Scientist: The target is a DNA-binding MarR family transcriptional regulator from Spirosomataceae: MQKISNTFFYQLEKTVKTYRQYFQAQMKTHGFDITLDQWLILNTILDYPNASQTEIAEKVFKDKASITRIIELLIKNEYLTREGHPTHGRMFQFQLTPKGLKTIEQLNQLVPKFRENALAGTASENIEVSQSLMQIIVENCKRE

The starting design is a 64-residue minibinder: MSSSSSSSGESSEYYKYYLRYLIRWAERRGDHDLAEFLKELLKQSAPSSYRDVVRAVLEYLRRQ

Where do they meet?

Colleague: Binder helix 1 lies across the target's Glu83, Gln95, Leu96 and Pro98, while helix 3 covers the target's Leu46, Pro49, Leu101 and Glu105. All the structures and effects here are computed, and none is confirmed by experiment. Each mutant is compared with the template, the best design so far.

Scientist: Should I prioritize a binder with phenylalanine in place of Tyr17 and histidine in place of Arg29?

Colleague: Yes, predicted binding rises, and this becomes the template. Tyr17 hydrogen-bonds to the target's Glu83 backbone, whereas phenylalanine lies along the loop from Glu83 to Pro86. His29 gives up a salt bridge to target Glu78. The loop packing may help, but neither mutation is tested alone.

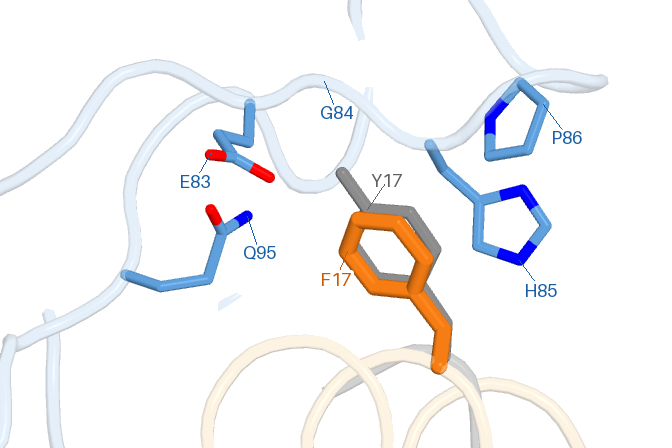
Phenylalanine (orange) in place of Tyr17 (gray), with target Glu83 to Pro86 and Gln95 in blue. Dashes in these pictures mark polar contacts in a single prediction; only those that persist from model to model count as bonds in the text.

Scientist: Would serine in place of Tyr18 and lysine in place of Arg62 hurt the grip?

Colleague: Yes, predicted binding weakens greatly. Tyr18 rests against target Gln95 and hydrogen-bonds to the Leu96 backbone, while Arg62 pairs with target Glu105. The mutant cannot be placed reliably, so its contacts are unknown.

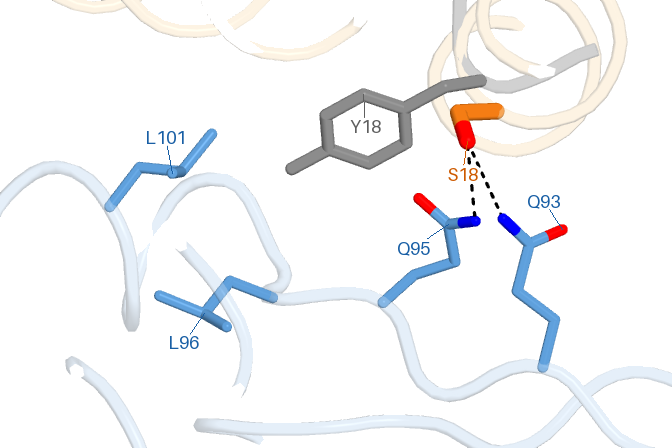
Serine in place of Tyr18, near target Gln95, Leu96 and Leu101.

Scientist: Is threonine in place of Phe17, with phenylalanine in place of Tyr18, expected to enhance or reduce affinity?

Colleague: It is expected to reduce it sharply, and no dependable pose emerges. The pair removes both the ring lying along the target's Glu83 loop and the hydroxyl that can reach target Leu96. Either loss could matter.

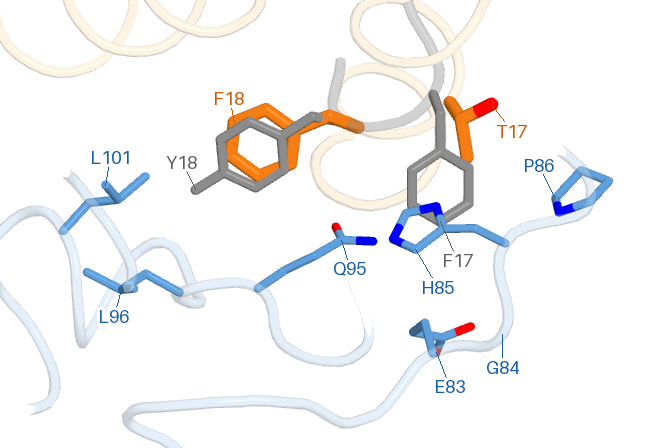
Threonine in place of Phe17 and phenylalanine in place of Tyr18, near target Glu83 to Pro86, Gln95 and Leu96.

Scientist: Should I prioritize histidine in place of both Tyr14 and Arg24?

Colleague: No, predicted binding falls. His14 keeps target Phe92 and hydrogen-bonds to Gln95, but loses Pro49. His24 loses the salt bridge to target Glu83, plausibly because histidine is shorter and mostly uncharged.

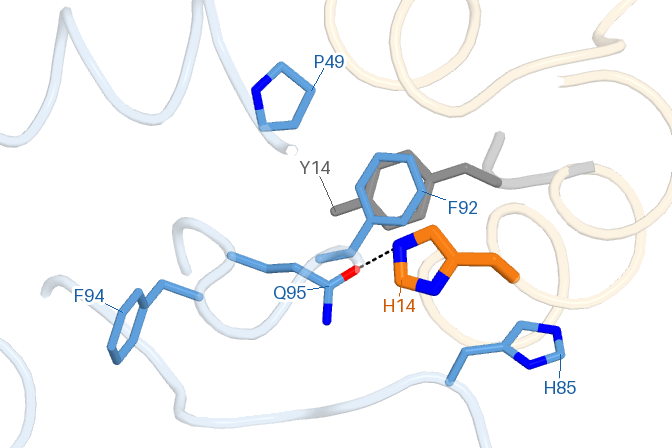
Histidine in place of Tyr14, near target Pro49, Phe92 and Gln95.

Scientist: Would phenylalanine in place of both Leu22 and Val57 loosen the grip?

Colleague: Yes, modelled binding is far weaker. Leu22 touches target Pro98, and Val57 touches target Leu101. Each new ring reaches both, but the binder shifts, and its Leu34, Leu58 and Leu61 lose their hold on that patch. The added bulk probably crowds it.

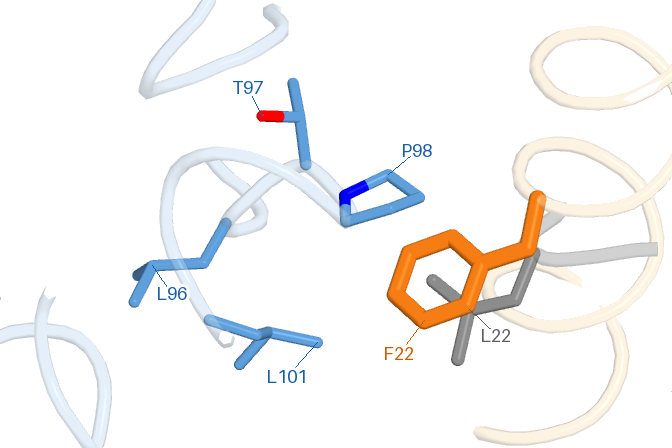
Phenylalanine in place of Leu22, near target Thr97, Pro98 and Leu101.

Scientist: Does proline in place of Glu10, with tyrosine in place of Phe17, enhance or reduce affinity?

Colleague: Neither is expected, so the template stays. Pro10 loses a glancing contact with target Met91, and Tyr17 still meets target His85 and Pro86. Either ring seems acceptable at 17, which cautions against crediting the earlier gain to phenylalanine alone.

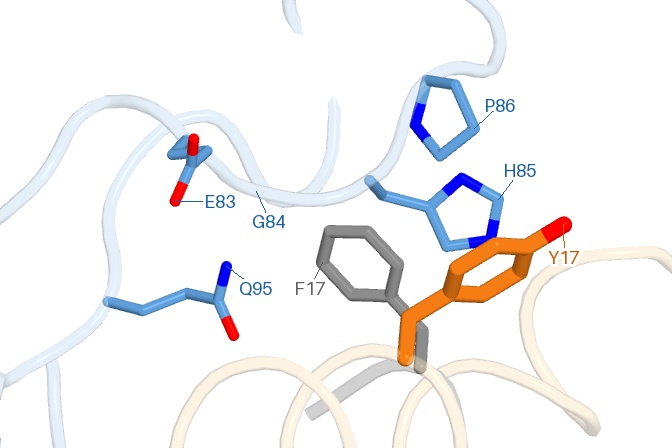
Tyrosine in place of Phe17, beside target Glu83 to Pro86.

Scientist: Does leucine in place of Tyr18, with histidine in place of Arg62, deserve priority?

Colleague: No, predicted binding falls steeply, with no trustworthy placement. Leucine cannot reproduce tyrosine's hydrogen bond to target Leu96, and histidine is a less likely salt-bridge partner for target Glu105.

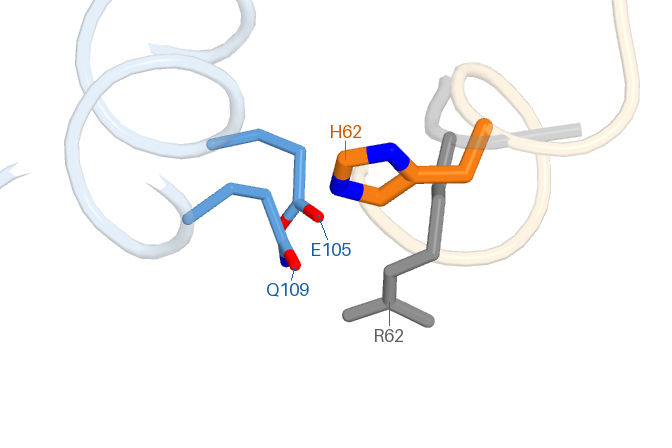
Histidine in place of Arg62, laid onto the template's pose near target Glu105 and Gln109.

Scientist: Would lysine in place of Arg62 hurt by itself?

Colleague: No, binding is predicted to hold steady, and the template stays. Lysine still touches target Glu105 without the salt bridge, so that bridge looks dispensable. This points to serine at 18 as the damaging half of the earlier pair.

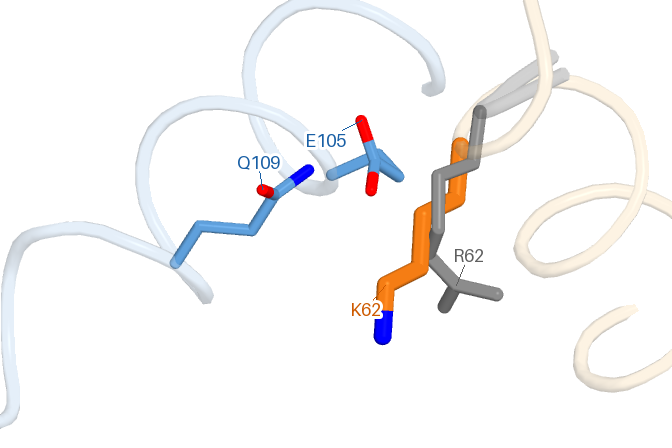
Lysine in place of Arg62, near target Glu105 and Gln109.

Scientist: Is tryptophan in place of Tyr18, with methionine in place of Arg62, enhancing or reducing?

Colleague: It is expected to be strongly reducing. Trp18 contacts target Gln95 and Leu101 but lacks the bond to Leu96. Met62 touches target Glu105 and Gln106 without a salt bridge. Since that bridge seems expendable, the missing hydrogen bond is the likelier cause.

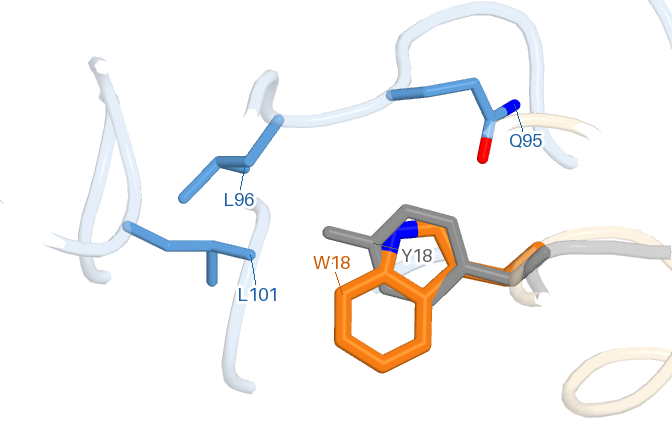
Tryptophan in place of Tyr18, near target Gln95, Leu96 and Leu101.

Scientist: Should I prioritize serine in place of Tyr14 and phenylalanine in place of Tyr50?

Colleague: No, predicted binding drops greatly, and the pose is uncertain. Serine removes the ring covering target Pro49 and Phe92, and phenylalanine removes the hydroxyl bonded to the target's Leu46 backbone. Their effects cannot be separated here.

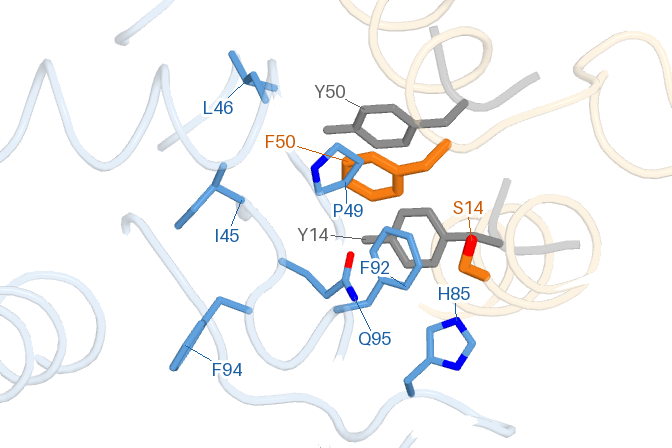
Serine in place of Tyr14 and phenylalanine in place of Tyr50, near target Leu46, Pro49 and Phe92.

Scientist: Would glutamine in place of Leu61 hurt the grip?

Colleague: No, it improves predicted binding and joins the template. Leucine leans on target Leu101 and Lys102. Glutamine keeps the Lys102 contact and hydrogen-bonds to the target's Pro98 backbone, so its amide probably satisfies a carbonyl that leucine cannot. Elsewhere, binder Gly9 and Tyr21 gain hydrogen bonds to target Asn50 and Thr81, respectively.

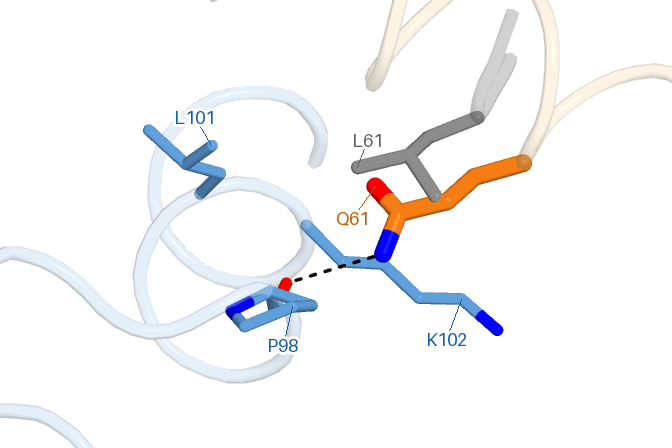
Glutamine in place of Leu61, near target Pro98, Leu101 and Lys102.

Scientist: Which way does affinity go with lysine in place of Leu34 and phenylalanine in place of Tyr50?

Colleague: It is expected to fall sharply. Position 34 still grazes target Pro98, and Phe50 keeps target Leu46 and Pro49, so local contacts explain little. Elsewhere, binder Gly9 loses target Asn50, and binder Gln61 loses target Lys102. Either the new charge or the missing hydroxyl could be responsible.

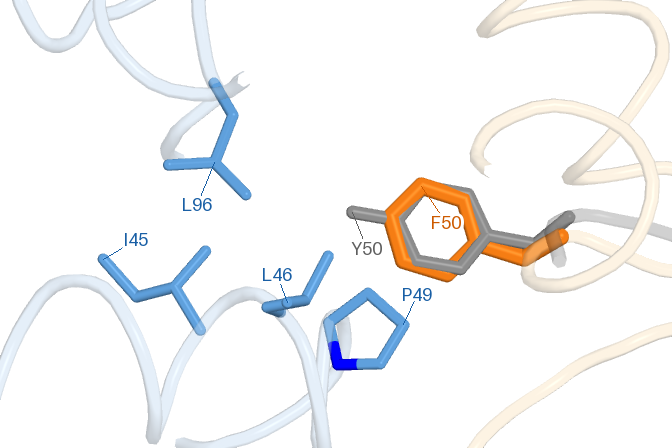
Phenylalanine in place of Tyr50, near target Leu46 and Pro49.

Scientist: Is aspartate in place of Phe17, with phenylalanine in place of Tyr18, worth prioritizing?

Colleague: No, computed binding is far weaker, with no reliable arrangement. Position 18 again lacks the hydroxyl for target Leu96, and aspartate swaps a packing ring for a negative charge that target Glu83 might repel.

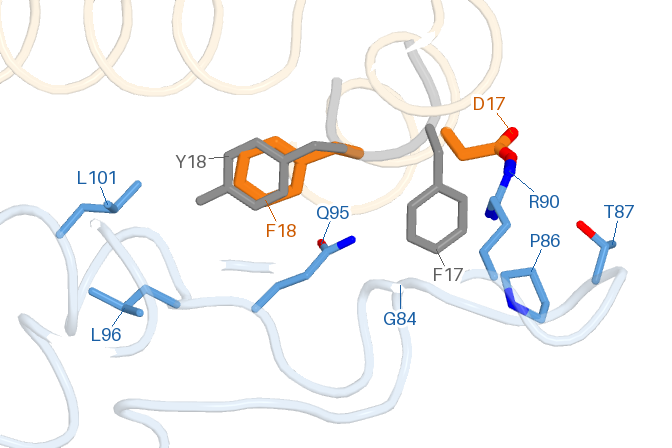
Aspartate in place of Phe17 and phenylalanine in place of Tyr18, near target Gly84, Pro86, Gln95 and Leu96.

Scientist: Would leucine in place of Tyr50 and serine in place of Gln61 weaken the hold?

Colleague: Yes, the predicted loss is large. Leu50 keeps target Leu46 but loses Pro49, and Ser61 seems too short to reach target Pro98 or Lys102. Binder Val54 and Val57 also lose packing, suggesting that helix 3 sits less snugly.

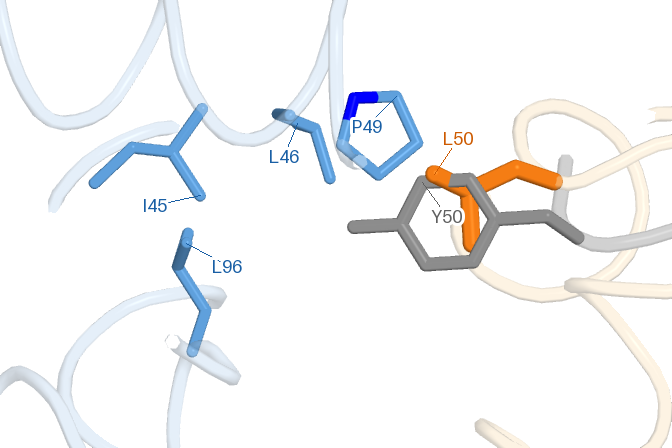
Leucine in place of Tyr50, near target Leu46 and Pro49.

Scientist: Is valine in place of Tyr21, with glutamate in place of Lys43, enhancing or reducing?

Colleague: It is expected to be enhancing, and both enter the template. Valine gives up target Thr81 but still meets Glu83 and Gln95. Binder His29 now hydrogen-bonds to target Glu78, and binder Leu22 reaches target Thr97, though some other contacts lapse. The smaller side chain may let helix 1 settle. Position 43 makes no lasting contact either way, but its charge reversal could contribute.

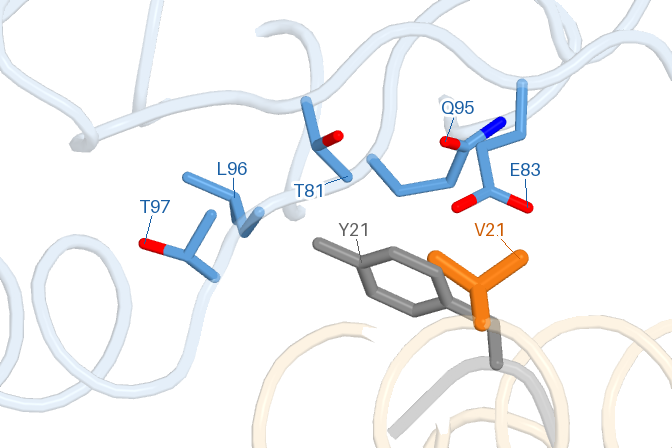
Valine in place of Tyr21, near target Thr81, Glu83 and Gln95.

Scientist: Should I prioritize alanine in place of Tyr15?

Colleague: There is no particular reason to: predicted binding is about the same, and the template stays. Neither side chain engages the target steadily, so this ring appears unnecessary for the interface.

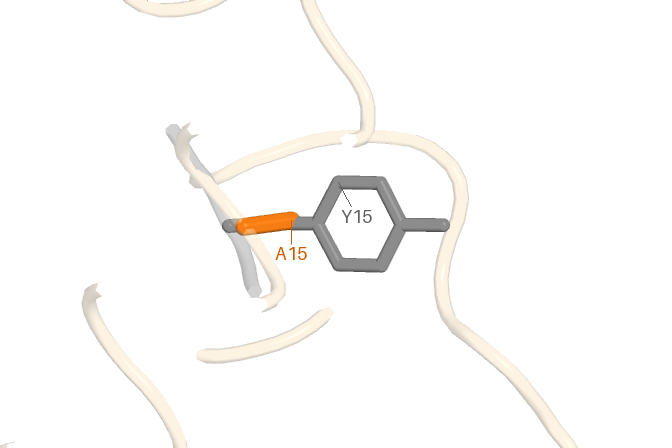
Alanine in place of Tyr15, with no target residue close enough to draw.

Scientist: Would methionine in place of Trp25 and valine in place of Gln61 hurt the grip?

Colleague: Yes, modelled binding weakens greatly. Methionine still touches target Thr97 and Pro98, though without tryptophan's broad face. Valine touches target Lys102 but cannot make glutamine's bond to Pro98. Both mutations may contribute.

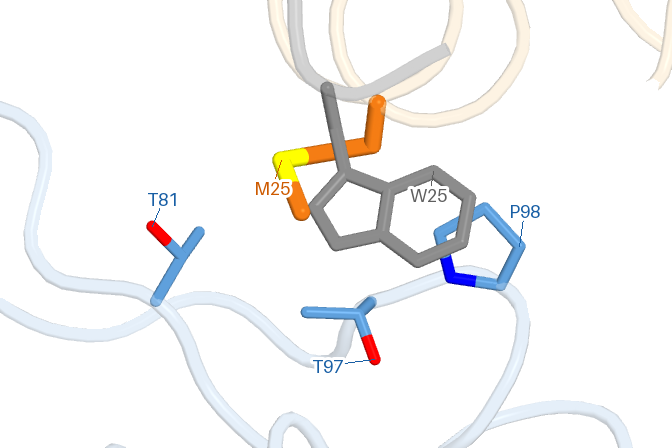
Methionine in place of Trp25, near target Thr81, Thr97 and Pro98.

Scientist: Which design comes out best overall?

Colleague: This one: MSSSSSSSGESSEYYKFYLRVLIRWAERHGDHDLAEFLKELLEQSAPSSYRDVVRAVLEYQRRQ

It carries phenylalanine in place of Tyr17, valine in place of Tyr21, histidine in place of Arg29, glutamate in place of Lys43 and glutamine in place of Leu61. It is predicted to bind far better than the start, with a confidently modelled interface.

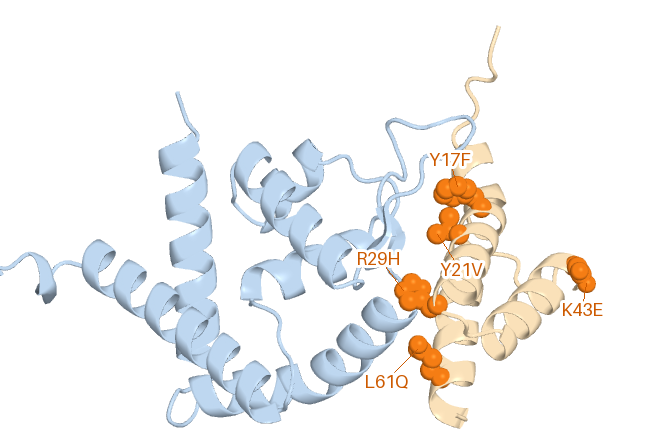
The final complex, with the target pale blue, the binder pale orange and side chains that differ from the start as orange spheres.

Scientist: So what does this target want from a binder?

Colleague: The predictions favor side chains that combine packing with a hydrogen bond to the target's backbone: Tyr18 to target Leu96, Gln61 to target Pro98 and, less consistently, Tyr50 to target Leu46. Every mutant replacing Tyr18 or Tyr50 fares far worse, although each carries a second mutation.

Around these, they favor aromatic rings on the binder's helix 1: tyrosine at 14, phenylalanine or tyrosine at 17, and tryptophan at 25. Modest aliphatic side chains suit binder positions 21, 22 and 57, and the best design keeps Arg24 and Arg28 paired with target Glu83. Binder position 15 tolerates alanine, and 62 tolerates lysine.

They argue against removing the backbone-bonding groups, shrinking those helix 1 rings, or putting bulky rings at both 22 and 57 against the target's Pro98 and Leu101.